# A nanobody on the helical face of a DUF1801 protein

The surface this nanobody covers, on a bacterial DUF1801 domain-containing protein, is mostly helical: a hydrophobic patch bordered by charged and polar side chains. Every structure and binding effect described here is computed, not measured.

Target: MELTEYLANIPKSRKSRFESIRKRIKILYLKAKESMRYKMPTYEFAEGWVALANQKSYISLYTCSFAHIAEFKDKHGTIKTGRGCINFRDRDEIPLTDLDSVIQSAMEFRH

Starting nanobody: QVQLQESGGGLVQAGGSLRLSCAVSGINFLRSFMYWYRQAPGKQRELVAIIVGDGLTDYADSAKGRFTISRDNTKNTVYLQMDNLKPEDTAVYYCNAIKLSSSYWGQGTQVTVSS

Co-folded model of the target and the binder:
């Protein structure tokens, strides 16, 4: 699936939330390569990356390691996380400025 | 260590202008994300403006067209030029820097806009 088609398929009720995170990644890392490398919008800068997915029940921000999201999880304990991802349910408020450090860590720290 | 020091606040009449400064030390200024926030009494702190490494900027809707964030890399200083000020701009303004999951804040500078 191409990027344009992927973005067009995002549910209307979730599109603004998805685009707010996508815009944040792009303004912080304008020169990051945007692609569908992992079958989802993926943003690569230097040797780091983040990916942003529309899942069945939530929006996922993926990184390569829990180390990139540990401080976020500690501050936002009610927002669900996996080993290297943050999962925003539709009812979660997205603390966009607190994502900036997650994105910077994932883009600039080699694993 | 990282230190951020705001200055340039004060009392100004509506329609006037102020320039806030934030002197930054202890981090790689060129690679840091720099922010201005503000907090009015009884309200939550809100983002005003962001400037990233090579000068890309973004603004809250309340600031667009009136405020300009900029940086002087030779002085390690971030500025907020505030024009056409309104009473609702009255707040403590904070400088914020982000480096590798760490967030650093200044002490704030008071801006008061009289009608």
């Amino acid at each position: 699936m191409e990027l344009t088609e992927y973005l067009a398929n995002i549910p209307k009720s979730r599109k603004s939330r998805f685009e707010s995170i996508r815009k944040r990644i792009k303004i912080l890392y304008l020169k990051a390569k945007e692609s569908m490398r992992y079958k989802m919008p993926t943003y690569e800068f230097a040797e780091g990356w983040v990916a942003l997915a529309n899942q069945k029940s939530y929006i996922s921000l993926y990184t390569c390691s829990f180390a990139h999201i540990a401080e976020f999880k500690d501050k936002h304990g009610t927002i669900k996380t996996g080993r290297g991802c943050i999962n925003f349910r539709d009812r979660d408020e997205i603390p966009l400025t607190d994502l900036d450090s997650v994105i910077q860590s994932a883009m600039e720290f080699r694993h | 260590q990282v230190q951020l020091q705001e200055s340039g606040g004060g009392l100004v009449q509506a329609g006037g202008s102020l320039r806030l400064s934030c002197a930054v030390s202890g981090i790689n200024f060129l690679r840091s994300f720099m922010y201005w926030y503000r907090q009015a009494p009884g309200k939550q702190r809100e983002l005003v403006a962001i400037i990233v490494g090579d000068g890309l900027t973004d603004y809250a809707d309340s600031a667009k067209g009136r405020f300009t964030i900029s940086r002087d890399n030779t002085k390690n200083t971030v500025y907020l030029q505030m024009d056409n000020l309104k009473p609702e701009d009255t707040a403590v303004y904070y400088c914020n820097a982000i480096k590798l999951s760490s967030s650093y804040w200044g002490q704030g500078t008071q801006v008061t806009v009289s009608s």

Numbering runs sequentially along each chain, without an antibody scheme. At the start, binder F33, V52 and L56 cover the target's L28, Y29 and L30. Binder Y35 hydrogen-bonds to target D100, while binder R31 and D58 form salt bridges with target E108 and K23, respectively. Each step makes replacements in the parent, the best design so far, and is compared with it.

## The three binding loops

Step 1 combines N28T, F33I, V52S and S101F, and predicted affinity decreases. In the parent, binder F33 and V52 both rest on target L28, N28 has no steady partner, and binder S101 only grazes the target. The variant has no reliable pose, and no single replacement can be blamed.

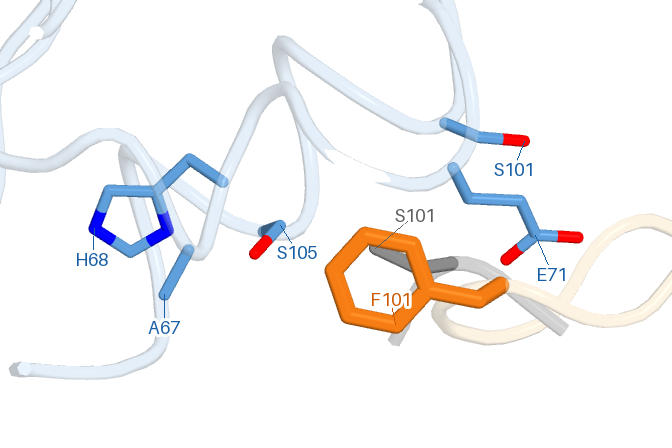
S101F near target H68, E71, S101 and S105, with the old side chain gray, the new one orange and target residues blue. Here and below, any dashes link polar atoms that lie close in one sampled model; the text counts only contacts that most of the models share.

Step 2 makes F33V alone, which decreases predicted affinity. The CDR1 phenylalanine spans target L28, Y29 and Q104, whereas the valine variant cannot be placed with confidence. In this parent, the smaller side chain probably leaves too much uncovered.

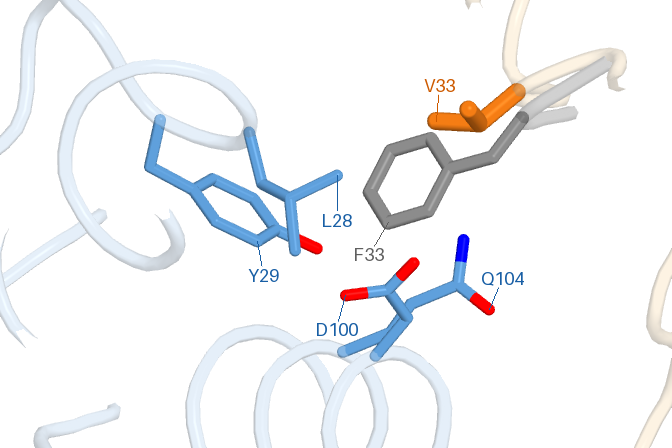
F33V, laid onto the parent's pose, beside target L28, Y29 and Q104.

With I50V, V52L, L100F and S101R in step 3, predicted affinity decreases. Binder V52 lies on target L28 and the L100 backbone bonds to target Q104, while the other positions touch only lightly. Added bulk may crowd the interface, but the variant's pose is too uncertain to tell.

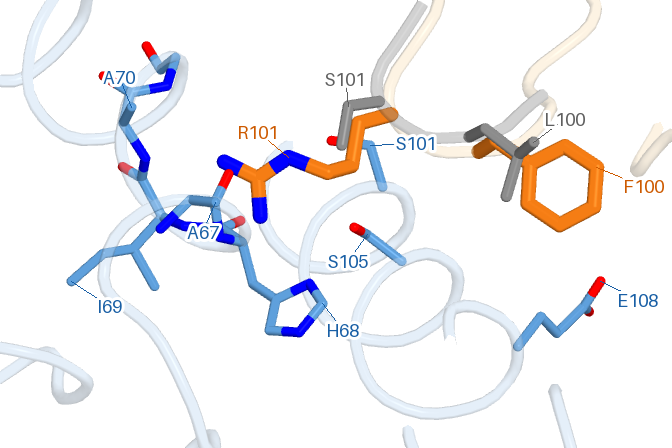
S101R and L100F, laid onto the parent's pose, near target E71, S105 and E108.

Step 4 tries S102Q, and predicted affinity decreases. This CDR3 serine only brushes target E71, yet the variant has no dependable pose. The contacts do not explain the result.

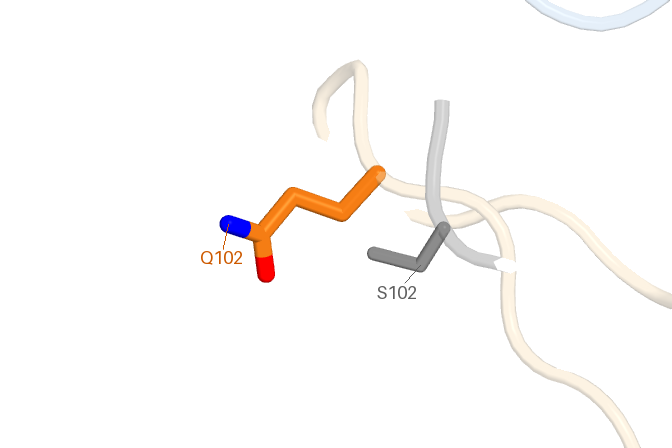
S102Q, with no target residue close enough to draw.

## CDR2 and CDR3 on the helices

Step 5 pairs L56Y with I98L, and predicted affinity increases. In CDR2, Y56 packs on target I27 where leucine met L30; binder D54 picks up L30, and D58 leaves I27. In CDR3, L98 keeps isoleucine's contact with target S101, adds packing on D100 and makes a backbone hydrogen bond to Q104. The backbone of binder S101 also bonds to target Q104. Both loops seem to settle differently, so the credit is shared, and both replacements are carried forward.

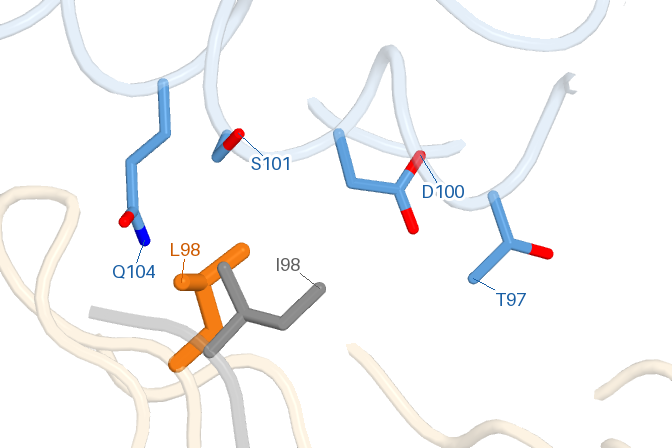
I98L beside target T97, D100, S101 and Q104.

S101F on its own, in step 6, decreases predicted affinity. The binder's serine hydrogen-bonds to target S101, Q104 and S105; phenylalanine instead packs on E71, S101 and S105. Meanwhile, binder Y56 shifts from target I27 to L30, and D54 loses L30. Here the new packing apparently fails to repay the lost bonds.

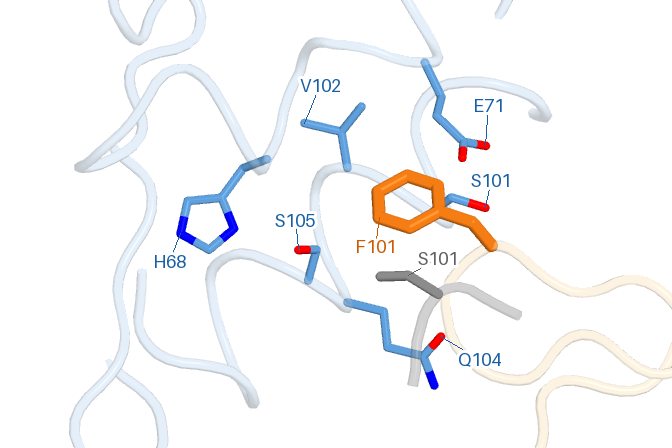
S101F among target H68, E71, S101, Q104 and S105.

## Around target L28 and D100

Step 7 introduces F33I, and predicted affinity decreases sharply. The ring's contacts with target L28, Y29 and Q104 give way to an uncertain pose. Hydrophobicity alone seems insufficient here with the neighboring binder residues unchanged.

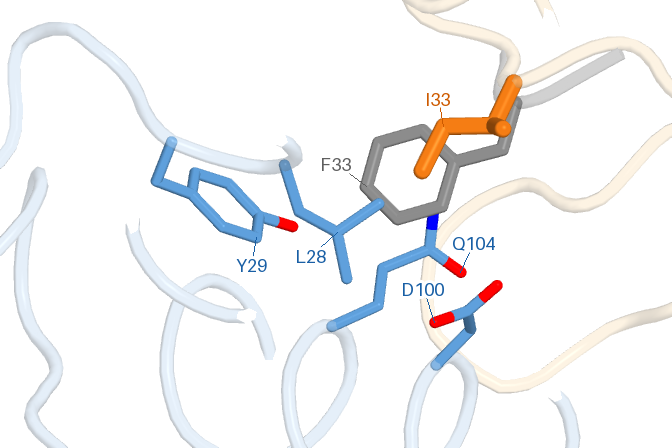
F33I, laid onto the parent's pose, by target L28, Y29 and Q104.

V52F, in step 8, brings a large decrease in predicted affinity. Valine fits against target I27 and L28, but no convincing pose emerges with phenylalanine. The space probably cannot hold a ring.

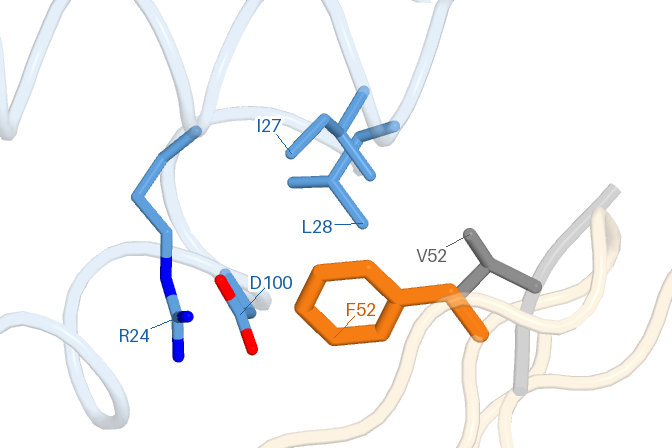
V52F next to target R24, I27 and L28.

In step 9, Y35F decreases predicted affinity steeply. It removes only the hydroxyl that bonds to target D100, and the binder can no longer be placed reliably. That hydrogen bond is likely an anchor.

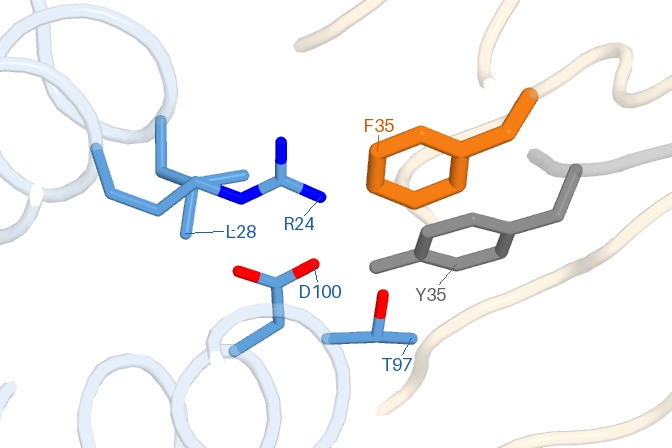
Y35F facing target T97 and D100.

Step 10 makes F33Y, and predicted affinity decreases greatly. The ring that packs on target L28, Y29 and Q104 remains, yet the pose becomes doubtful. The added hydroxyl may lack room or a polar partner.

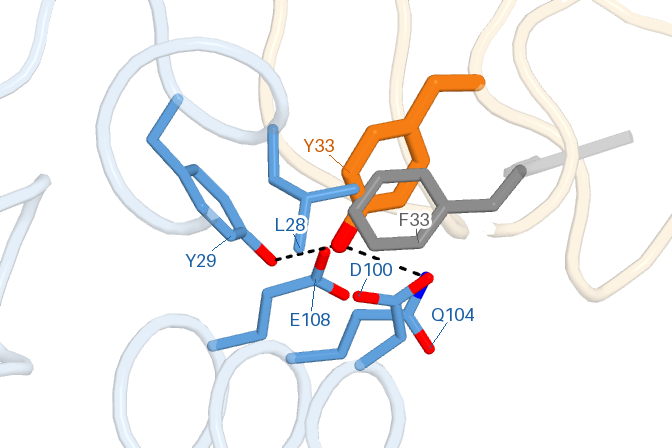
F33Y near target L28, Y29, D100 and Q104.

## The L30 loop and the surrounding helices

With D54E in step 11, predicted affinity increases. Both of these CDR2 acids pack on target L30, so the contacts leave the gain unexplained. Glutamate's extra methylene may reach the leucine more comfortably while keeping the charge. E54 joins the parent.

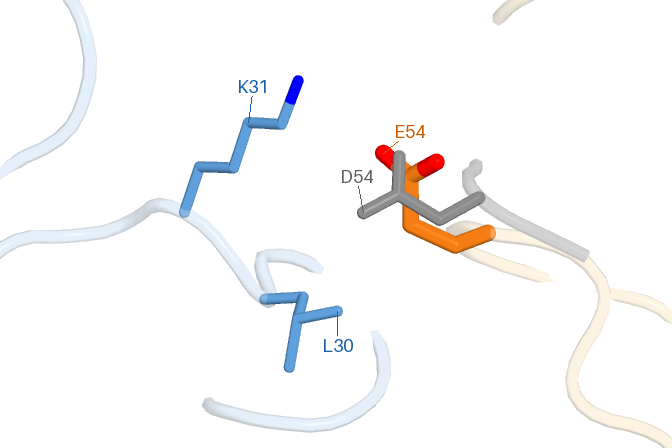
D54E beside target L30 and K31.

Step 12 combines F33L, Y35N, E54M and L98Y, for a large decrease in predicted affinity. The parent's residues at these positions engage target L28, D100, L30 and Q104, among others, and the variant has no trustworthy pose. With so many contacts at stake, the cause cannot be singled out.

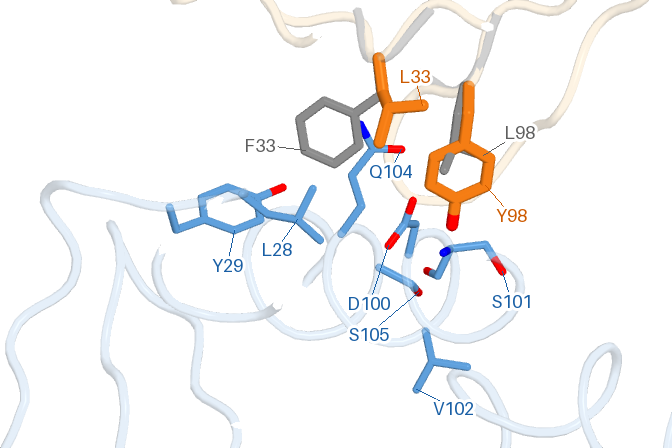
L98Y and F33L, laid onto the parent's pose, near target L28, D100, S101 and Q104.

Step 13 tests L98T, and predicted affinity decreases sharply. Leucine lies against target D100 and S101, with its backbone bonded to Q104; threonine leaves the pose unresolved. A shorter, more polar side chain probably fills this space poorly.

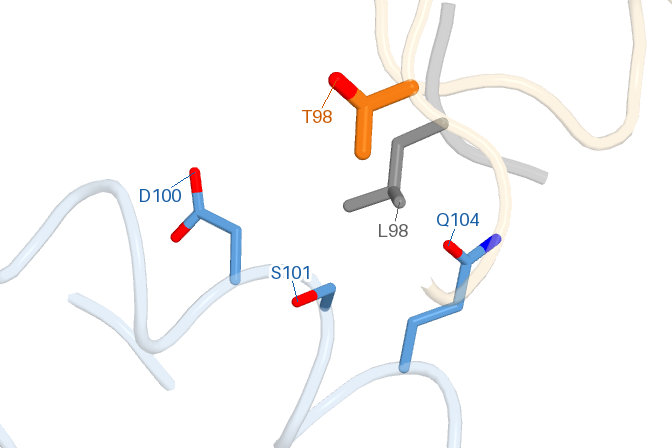
L98T beside target D100, S101 and Q104.

When step 14 makes R31I, F33Q, I50Q and K99T together, predicted affinity decreases greatly. Binder R31 and I50 touch only lightly in this parent, but F33 covers target L28 and K99 forms a salt bridge with target E108. No firm pose remains; losing the ring or the charge could each contribute.

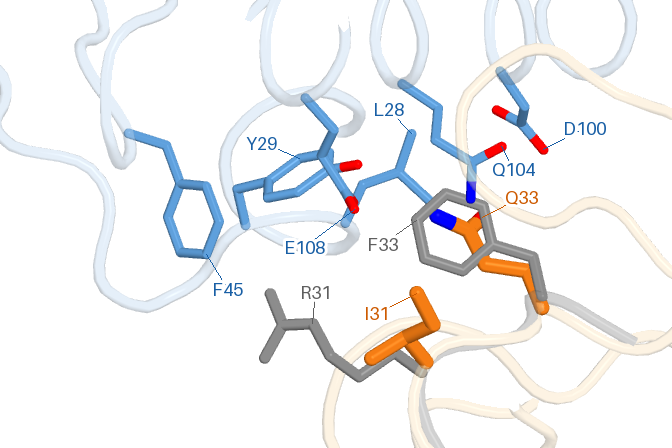
F33Q and R31I, laid onto the parent's pose, near target L28, F45, Q104 and E108.

D58E, in step 15, leaves predicted affinity essentially unchanged. Aspartate has no steady partner in this parent, while the longer glutamate reaches target R24. Salt bridges at an exposed edge often gain little over contact with water, which may apply here. The parent keeps D58.

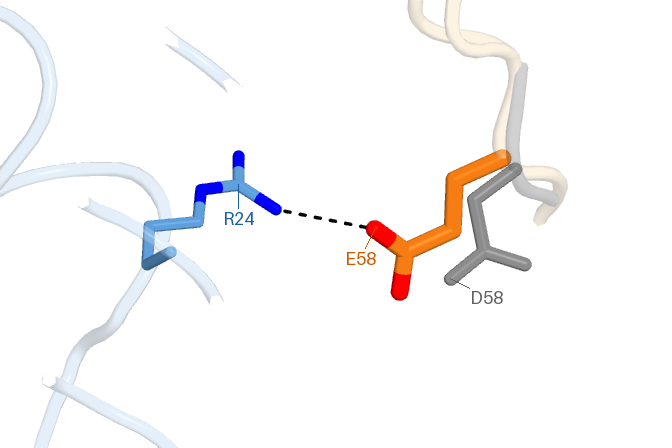
D58E with target R24.

Step 16 isolates E54M, and predicted affinity decreases steeply. Methionine might seem suited to target L30, on which glutamate packs, but the variant finds no credible pose. The acid itself may matter, perhaps because target K31 is nearby, although no salt bridge is seen.

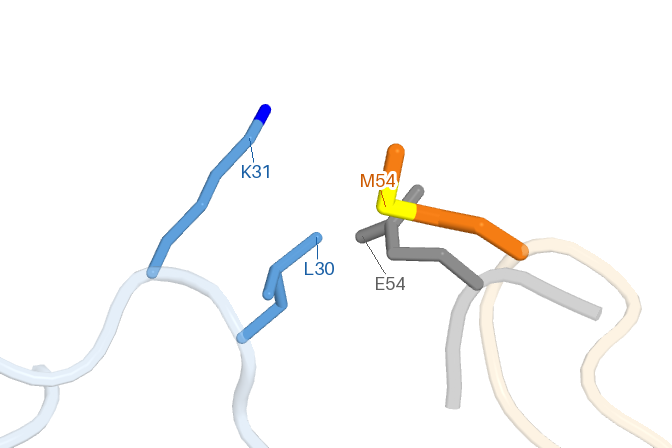
E54M, laid onto the parent's pose, by target L30 and K31.

## Target E108 and the hydrophobic patch

Step 17 makes K99R, and predicted affinity increases. Arginine preserves lysine's salt bridge with target E108, and binder S101 gains a hydrogen bond to target S105. The broad guanidinium group may hold the acid in a geometry that seats CDR3 better. R99 is retained.

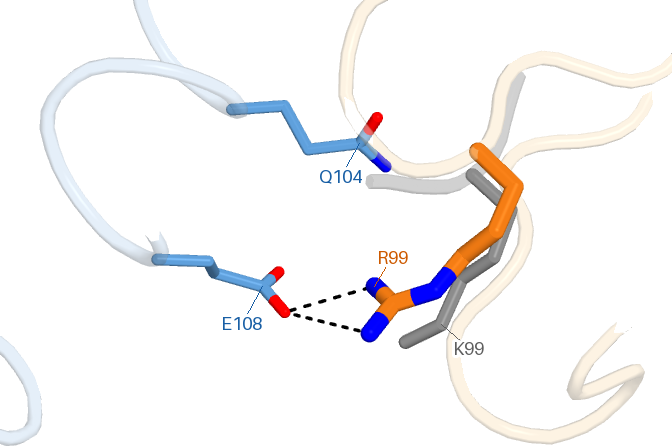
K99R with target Q104 and E108.

Step 18 brings together F33V, V52S, Y56T and S101F, and predicted affinity increases. V33 keeps only target L28 of the ring's former partners. S52 stays on L28 and adds a hydrogen bond to the backbone of target I27, while T56 takes over tyrosine's packing on I27. F101 trades serine's hydrogen bonds for packing on target E71, S101 and S105. Elsewhere, binder I50 meets target R24 and D58 regains K23 and I27, while binder E54 leaves target L30 and L98 leaves target S101.

F33V and S101F each decreased predicted affinity alone, in earlier parents. Smaller residues at 33, 52 and 56 may together let the binder reseat and accommodate F101, but no replacement can be credited separately. All four are kept.

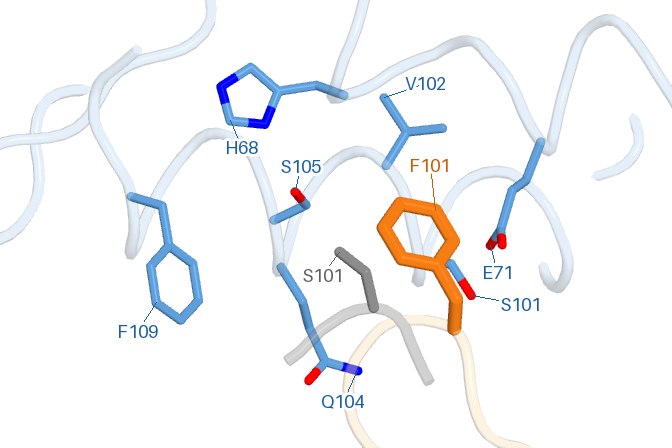
S101F among target E71, S101, Q104, S105 and F109.

## What the target wants

The step 18 design is the best overall, with a confidently modelled interface and predicted affinity far above the start.

Final nanobody: QVQLQESGGGLVQAGGSLRLSCAVSGINFLRSVMYWYRQAPGKQRELVAIISGEGTTDYADSAKGRFTISRDNTKNTVYLQMDNLKPEDTAVYYCNALRLFSSYWGQGTQVTVSS

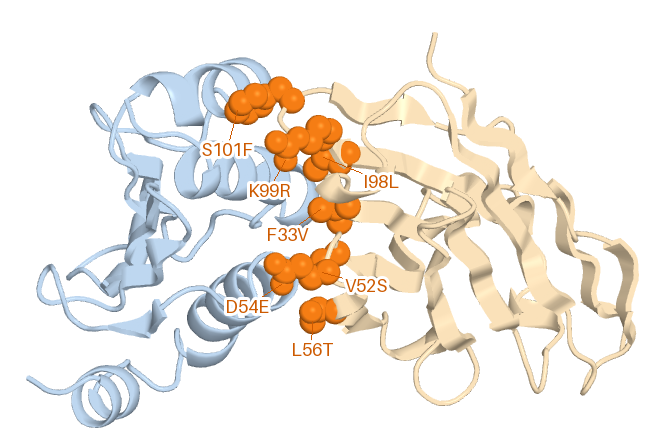
The final complex, target pale blue and binder pale orange, with side chains that differ from the start as orange spheres.

On the target's I27 and L28, the predictions favor compact binder residues, V33, S52 and T56, adopted as a set with F101. Without that set, position 33 prefers phenylalanine to every alternative tried alone.

Along the helix from target D100 to F109, they favor a hydroxyl-bearing Y35 for D100, leucine at 98, and positive charge toward E108, supplied by R31 and R99. Binder L100 adds backbone hydrogen bonds and packs on target Q104, S105 and F109, with F101 alongside. At the edge, they favor glutamate at 54, although its contact with target L30 does not persist. Either acid serves at 58 in the parent where both were compared.

The predictions argue against a ring at 52, removing the Y35 hydroxyl, threonine at 98, methionine at 54 and glutamine at 102. They also caution against discarding a replacement for good, since one that lowers predicted affinity alone can belong to a favorable combination.